# Designing a nanobody against a Pseudoalteromonas peptidase domain

Charged and polar groups on a protein surface are already well served by water, so a binder that covers them must offer partners in exchange. This was the problem posed by a Peptidase S24/S26A/S26B/S26C domain-containing protein from Pseudoalteromonas, whose site mixed arginine- and glutamate-bearing loops with short strands and a few hydrophobic side chains. All structures and binding effects here were computed, not measured, and may be mistaken.

Target: MALIISNFNKLNNYADLPSGVSGLIEKNKDATFYGIASGRSMEGVGIFDGDLLLIDRSARVRQGDVIVVVYNGQFVCKIADLKNNQLVSASDDYPPVKIKESDEYNLEGVVTSSVRMHRGSVKGTL

Starting nanobody: QVQLQESGGGLVQPGGSLRLSCAASGTTKVPENLGWYRQAPGKERELVASISKYGASIYAESVEGRFTISRDNVKNTLYLQMNSLKPEDTAMYYCRDFESKSWGQGTQVTVSS

A model of the two together, with the target as the first chain:
């Protein structure tokens, strides 16, 4: 049986998800938008190239949140390190970023969940 | 051209409260992101809090739980409610429009016994 992997707790029926997966992950529809992750900078938090991101544009950022910002004209996904007044990636390839007054910087929102397709792709399904 | 005007600064005792306002004018659109920065003598200007037009916000840890950023998109006005003020909150406070990179002239907040 290929359903048992290292630490896996089986849900016994669909009654545990009465509104489907969308009811589980889409809590604030009016403030939510969707993005497709690109690149490898967030692999350390389990976000991979091609993943669907759900972003809550009304959320208050808390320590350790994954956030989306427009930084110097580019959409980027970072981890908020409020204790050190910086944004970090989840990859050793990208150094932490301090928010300087000279930077173009717009907070878009907090990534509340990500969805990864193991068969097909999010982009191909759309 | 976005123009920003702060108000509400002043002298207050430790533990007191102040409410800062920043009126944004010179634009027909709602600013995407507005923020408060502060600069104490001899220090770099630092982000205090920012808020998007949809309500996403971020706070510096040093003000977490004591300060509340808010905005009125109809009046194009940004607010900072400052509670439980400490001497280390003493600084010139600046309003920032991130999209236009505009700054206000600043309003002085002084917390002293």
């Amino acid at each position: 049986m290929a359903l048992i992997i290292s630490n896996f707790n089986k849900l016994n029926n669909y009654a545990d998800l009465p509104s489907g997966v969308s009811g589980l992950i889409e809590k604030n529809k009016d403030a939510t938008f969707y993005g497709i992750a690109s690149g490898r900078s967030m692999e350390g938090v389990g976000i991979f190239d091609g993943d669907l991101l759900l972003i809550d544009r009304s959320a208050r950022v808390r320590q350790g949140d994954v956030i989306v910002v427009v930084y110097n004209g580019q959409f980027v996904c970072k981890i908020a390190d409020l204790k050190n007044n910086q944004l970090v990636s989840a990859s050793d390839d990208y150094p932490p970023v301090k928010i300087k007054e000279s930077d173009e910087y717009n907070l878009e929102g907090v990534v509340t969940s990500s969805v990864r397709m193991h068969r097909g792709s999010v982009k191909g399904t759309l | 051209q976005v123009q920003l005007q702060e108000s509400g600064g002043g002298l207050v005792q430790p533990g007191g409260s102040l409410r800062l306002s920043c009126a944004a004018s010179g634009t027909t659109k709602v600013p995407e992101n507005l923020g408060w920065y502060r600069q104490a003598p001899g220090k770099e200007r630092e982000l205090v809090a920012s808020i998007s037009k949809y309500g996403a916000s971020i706070y510096a840890e040093s003000v977490e739980g004591r300060f509340t950023i808010s905005r009125d998109n109809v009046k194009n006005t940004l607010y900072l409610q400052m509670n439980s003020l400490k001497p280390e909150d003493t600084a010139m406070y600046y309003c920032r429009d991130f999209e236009s990179k505009s700054w206000g002239q600043g309003t002085q907040v002084t917390v002293s016994s």

Numbering runs sequentially along each chain and follows no antibody scheme. Every substitution was made in the binder, and each variant was built on and compared with the best design so far, the incumbent.

## N33Q, Y59N and K101L

The predicted call on N33Q, Y59N and K101L was better binding. In CDR1, Gln33 kept asparagine's hydrogen bond to the target's Leu107 backbone and its contact with Asn106, and now also lay against Leu107. In CDR2, Asn59 only grazed the target's Arg60, where tyrosine had rested, and Ile58 lost the target's Leu82. In CDR3, Leu101 still touched the target's Glu104 but gave up lysine's salt bridge. No substitution could be credited alone, and all three entered the incumbent.

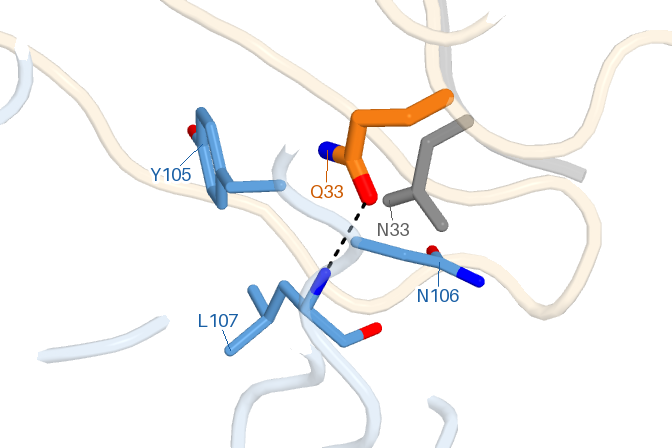
N33Q, with the old side chain gray, the new one orange, and target Tyr105, Asn106 and Leu107 blue. These views use one predicted model apiece and draw its polar contacts as dashes; the text goes by what most predictions agree on, which may be fewer bonds.

## S52H, S57G and L101I

S52H, S57G and L101I made for a far worse predicted binder. Ser52 had been marginal, but Ser57 had formed backbone-to-backbone hydrogen bonds with the target's Ala59 and Val61. Glycine's flexibility may have loosened this pairing, though the variant could not be placed reliably.

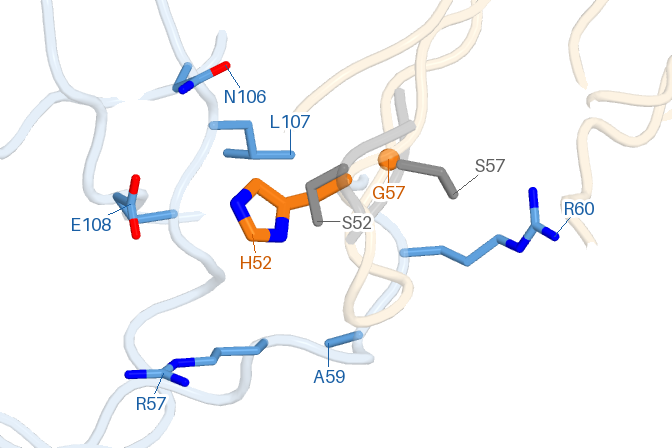
S57G and S52H near target Arg57, Ala59, Arg60 and Leu107.

## A56I, R96Y and F98L

A56I, R96Y and F98L amounted to a large downgrade in modelled binding, with no dependable complex. Binder Ala56 had paired backbones with the target's Arg57, Arg96 had hydrogen-bonded to the target's Glu101 backbone, and Phe98 had leaned on the target's Tyr105. Any of these changes could have been responsible.

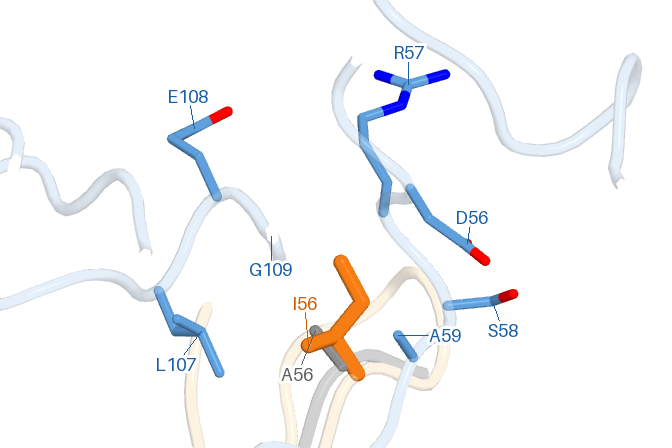
A56I overlaid on the incumbent's pose, near target Arg57, Ser58, Ala59 and Leu107.

## Y54G

Y54G against the incumbent was roughly a tie in predicted binding. In CDR2, Tyr54 had rested on the target's Arg57, which glycine merely brushed, while binder Ile58 regained the target's Leu82. The ring appeared dispensable, but the incumbent stayed.

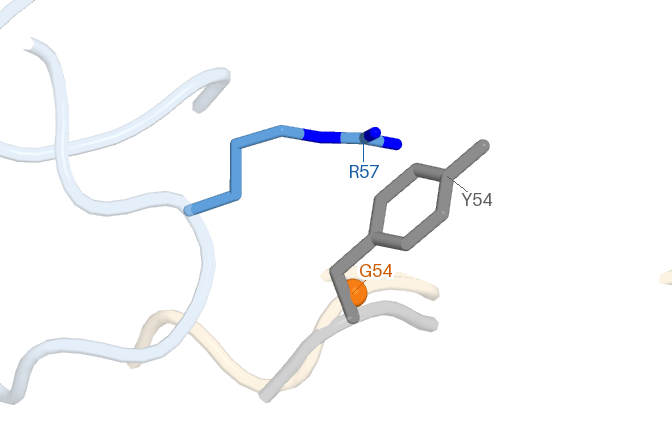
Y54G beside target Arg57.

## S57V

What S57V did to predicted binding was reduce it sharply, leaving no credible placement. Valine has the same backbone groups that serine used to bond with the target's Ala59 and Val61. The pairing therefore probably depended on side-chain fit or local conformation too.

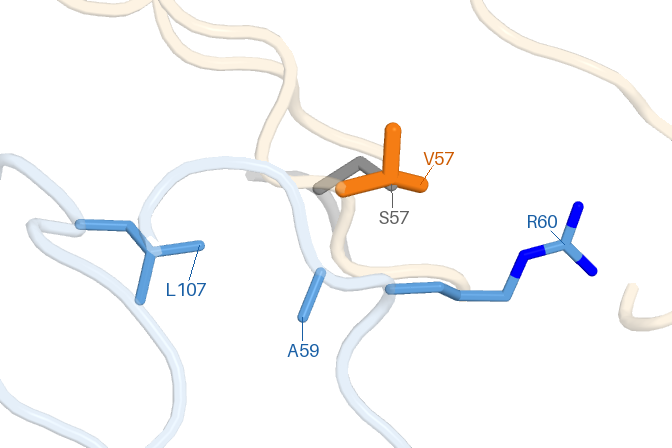
S57V near target Ala59, Arg60 and Leu107.

## R96N

In computed binding, R96N was a long step backward, and the complex became uncertain. Asparagine is shorter than arginine and uncharged, so it plausibly could neither reach the target's Glu101 backbone nor complement that acidic loop.

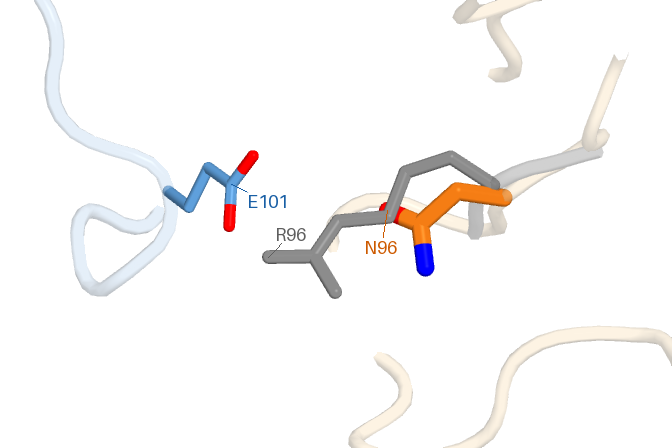
R96N overlaid on the incumbent's pose, beside target Glu101.

## Y54S and S57T

The predicted call on Y54S and S57T was worse binding, without a trustworthy pose. Since the binder had tolerated losing the Tyr54 ring, suspicion fell on Thr57, which keeps serine's hydroxyl but branches like valine.

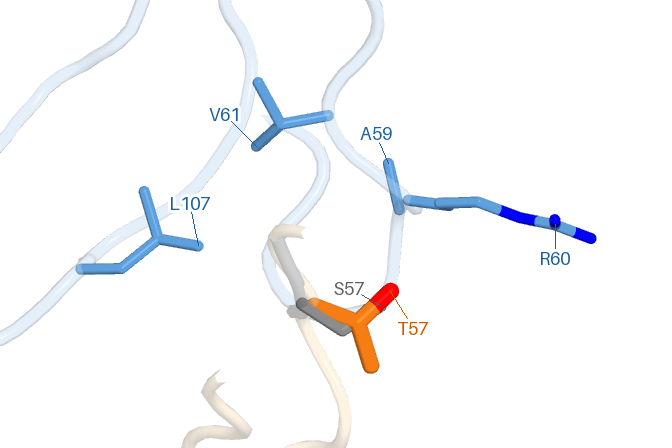
S57T near target Ala59, Arg60, Val61 and Leu107.

## Y54W

Y54W made for an essentially unchanged binder in the prediction. Tryptophan lay against the target's Arg57 as tyrosine had, and binder Ile58 again picked up the target's Leu82. A larger ring brought no evident benefit, and Tyr54 remained.

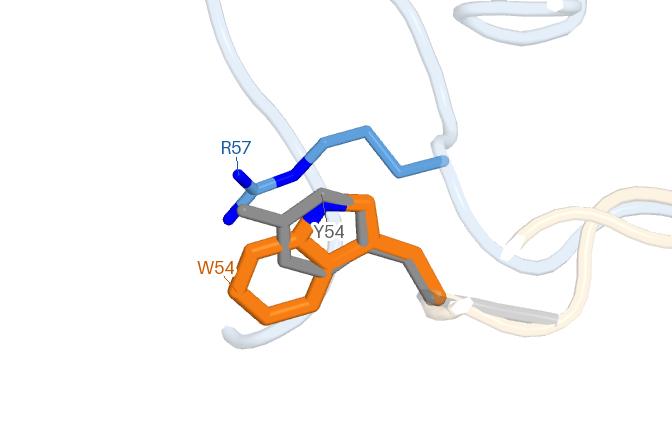
Y54W beside target Arg57.

## E32R, S57R and F98M

E32R, S57R and F98M were a severe downgrade to expected binding, and no reliable pose emerged. Binder Glu32 had only skimmed the target's Asn106. Likelier causes were a bulky cation near the target's Arg60 or the loss of the ring against its Tyr105.

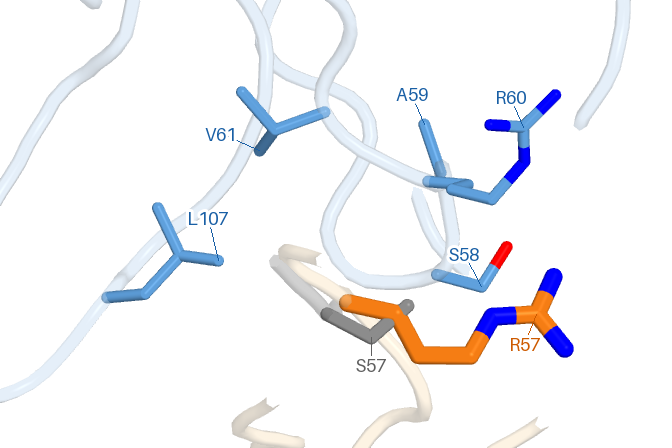
S57R near target Ala59, Arg60, Val61 and Leu107.

## I58A and R96K

With I58A and R96K, the predicted advantage went to the variant. Ala58 kept the contact with the target's Val61 but gave up Leu107. Lys96 preserved the hydrogen bond to the target's Glu101 backbone, consistent with a need for a long, positive donor. The contacts did not explain the gain, and both substitutions joined the incumbent.

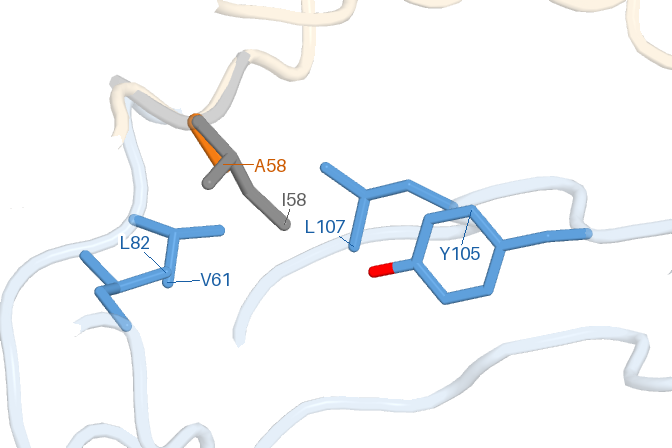
I58A among target Val61, Leu82, Tyr105 and Leu107.

## Y54P and F98L

Y54P and F98L greatly reduced predicted binding and left the binder's position unresolved. Proline may have distorted CDR2 near the target's Arg57, or leucine may have been a poor replacement for the ring on the target's Tyr105.

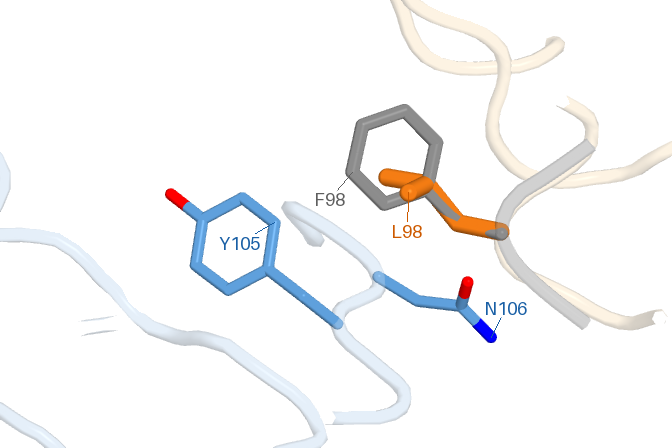
F98L overlaid on the incumbent's pose, near target Tyr105 and Asn106.

## G55K and S57R

In modelled binding, G55K and S57R fell far behind the incumbent, with no convincing complex. Binder Gly55 had lightly touched the target's Arg57 to Ala59. Adding long cations beside this positive loop could have both crowded and repelled it.

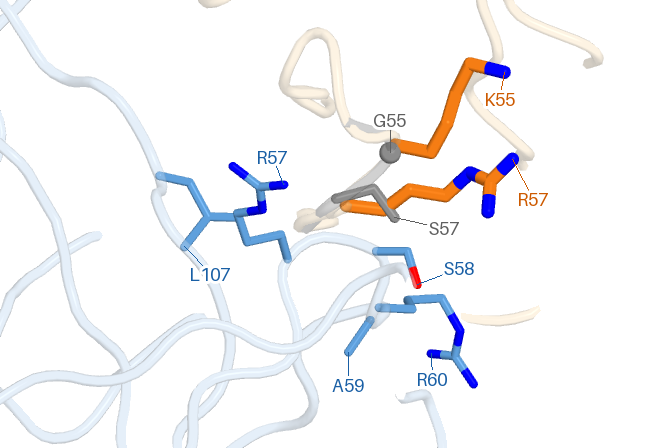
S57R and G55K overlaid on the incumbent's pose, along target Arg57 to Arg60.

## E32H, Q33N and L101F

The predicted call on E32H, Q33N and L101F was much worse binding, and the pose was unreliable. Asn33 had bonded to the target's Leu107 backbone in the starting design, so that reversion was not an obvious culprit. Histidine near the target's Asn106 and phenylalanine near its Ser102 were also candidates.

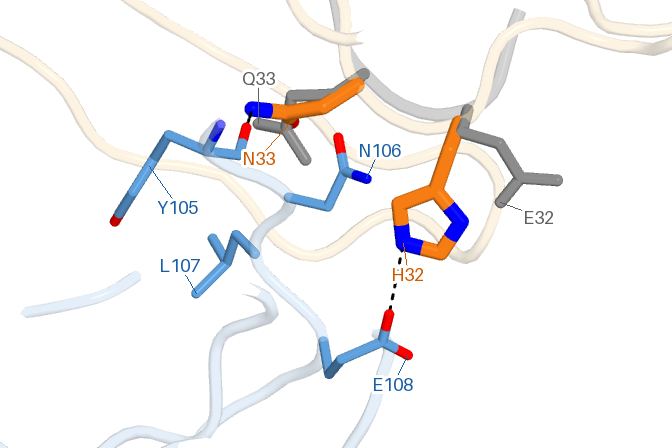
Q33N and E32H near target Tyr105 to Glu108.

## Q33M, A58G and F98L

Q33M, A58G and F98L made for a much poorer predicted binder that could not be positioned with confidence. Methionine lacks the amide suited to bonding with the target's Leu107 backbone, glycine lacks a methyl to offer its Val61, and leucine removed the ring beside its Tyr105. These effects could not be separated.

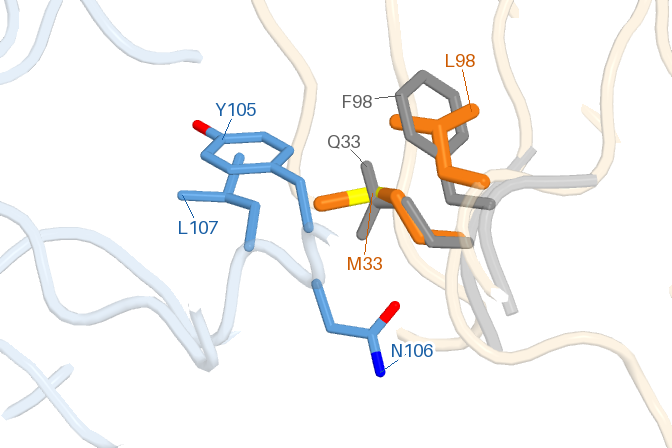
Q33M and F98L overlaid on the incumbent's pose, near target Tyr105, Asn106 and Leu107.

## L101Y

L101Y was a downgrade to predicted binding. Leucine had touched the target's Ser102, whereas tyrosine spread across Ser102, Asp103 and Glu104 and hydrogen-bonded to the Glu104 backbone. Binder Tyr54 also gained a hydrogen bond to the target's Arg57. The richer contacts did not explain the loss, though stripping water from acidic groups may have carried a cost.

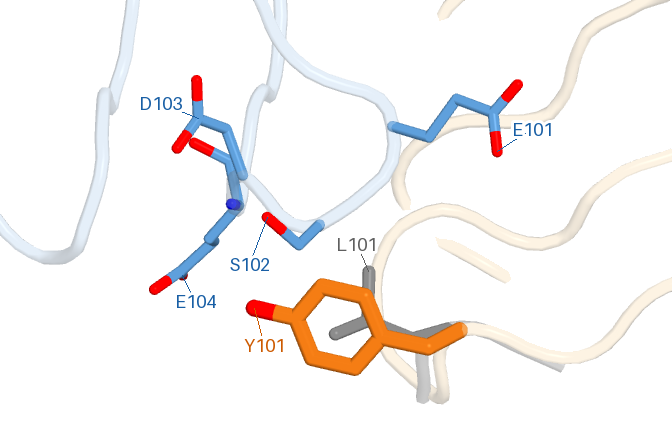
L101Y beside target Glu101 to Glu104.

## N59R and L101I

With N59R and L101I, the predicted advantage stayed with the incumbent. Asn59 had just reached the target's Leu82, whereas Arg59 pressed against the target's Arg60, bringing like charges together. Ile101 shifted contact from the target's Ser102 to Glu104, and binder Ala56 settled against the target's Arg57. Repulsion was a plausible but unisolated cause.

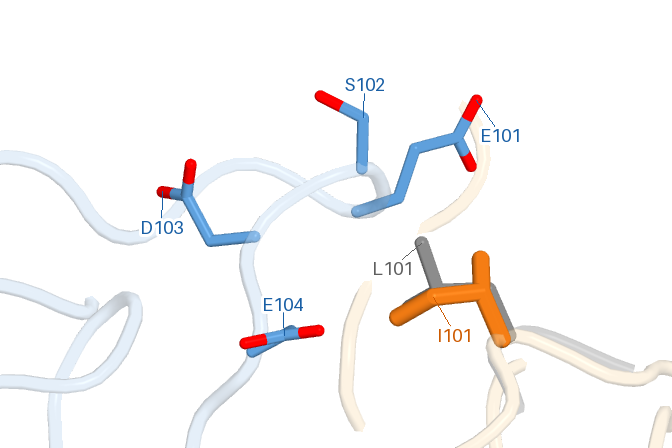
L101I beside target Glu101 to Glu104.

## Y54E

Y54E cut predicted binding drastically, and no dependable pose remained. A salt bridge to the target's Arg57 might have seemed likely, and lost ring contact could not explain the result, since glycine had been tolerated. The charge itself may have been unwelcome here.

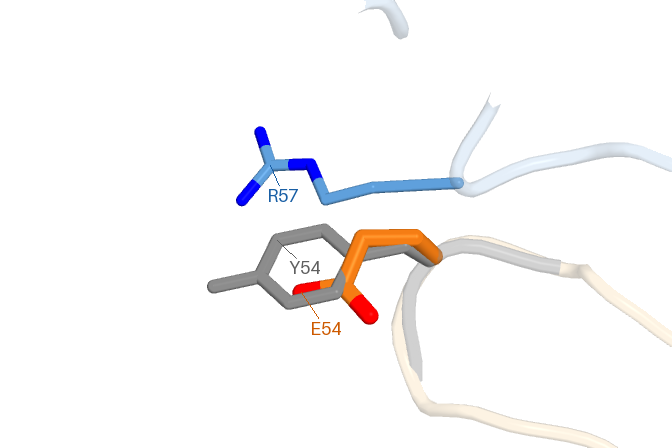
Y54E overlaid on the incumbent's pose, beside target Arg57.

## E99N

In predicted binding, E99N was an improvement over the incumbent. In CDR3, Glu99 had only grazed the target's Glu104 and Asn106, while Asn99 hydrogen-bonded to Asn106. The gain probably came from that bond and from removing a negative charge near an acidic loop. Asn99 was kept.

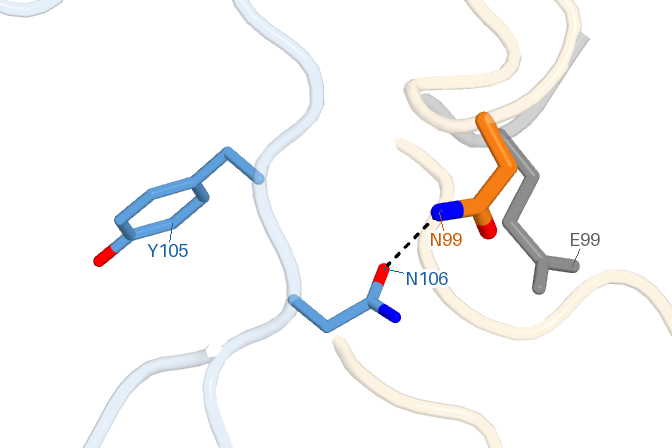
E99N near target Tyr105 and Asn106.

## G55S, K96Y and F98L

The predicted call on G55S, K96Y and F98L was far worse binding, with no secure placement. The variant added a side chain by the target's Arg57 loop, replaced the cation bonded to its Glu101 backbone, and removed the ring on its Tyr105. Blame could not be apportioned.

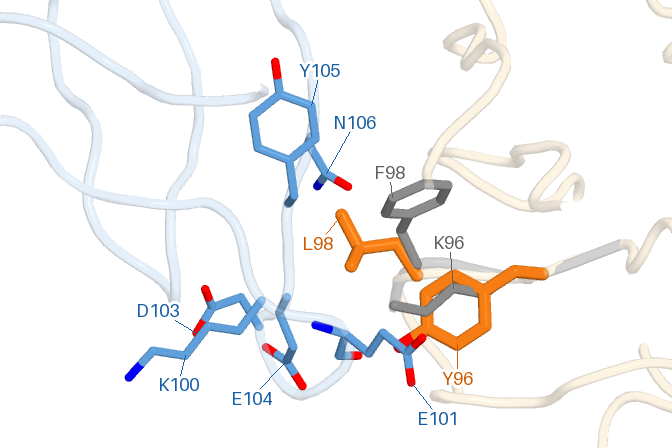
F98L and K96Y overlaid on the incumbent's pose, near target Glu101, Glu104, Tyr105 and Asn106.

## The final design

The best design overall carried N33Q, I58A, Y59N, R96K, E99N and K101L. It was predicted to bind far better than the starting nanobody, with moderate confidence in the modelled interface.

Final nanobody: QVQLQESGGGLVQPGGSLRLSCAASGTTKVPEQLGWYRQAPGKERELVASISKYGASANAESVEGRFTISRDNVKNTLYLQMNSLKPEDTAMYYCKDFNSLSWGQGTQVTVSS

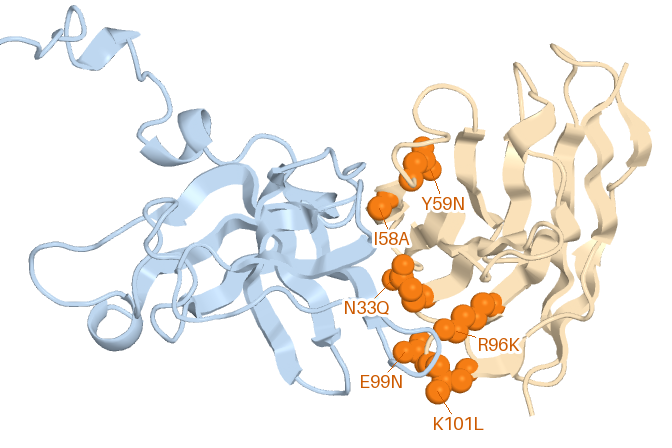
The final complex, with the target pale blue, the binder pale orange, and side chains that differ from the start as orange spheres.

## What this target wants from a binder

The predictions favored a CDR2 that paired backbones with the target's Arg57, Ala59 and Val61 through binder Ala56 and Ser57, with a small Ala58 against Val61. Every variant that replaced Ser57 fared worse, although only valine was tested alone. Binder position 54 accepted tyrosine, tryptophan or glycine, but not glutamate.

Along the target's Tyr105 to Leu107 strand, the models favored neutral amides at binder positions 33 and 99, and retaining Phe98, whose role was never isolated. The target's acidic loop suited a long cation at binder position 96, and leucine over tyrosine at 101. The binder's framework supplied unvaried salt bridges, from Arg45 to target Glu101, Glu61 to target Lys83, and Glu64 to target Arg60.

The predictions argued against branching at binder position 57, a short neutral residue at 96, an acid at 99 and, more tentatively, added positive charge near the target's Arg60.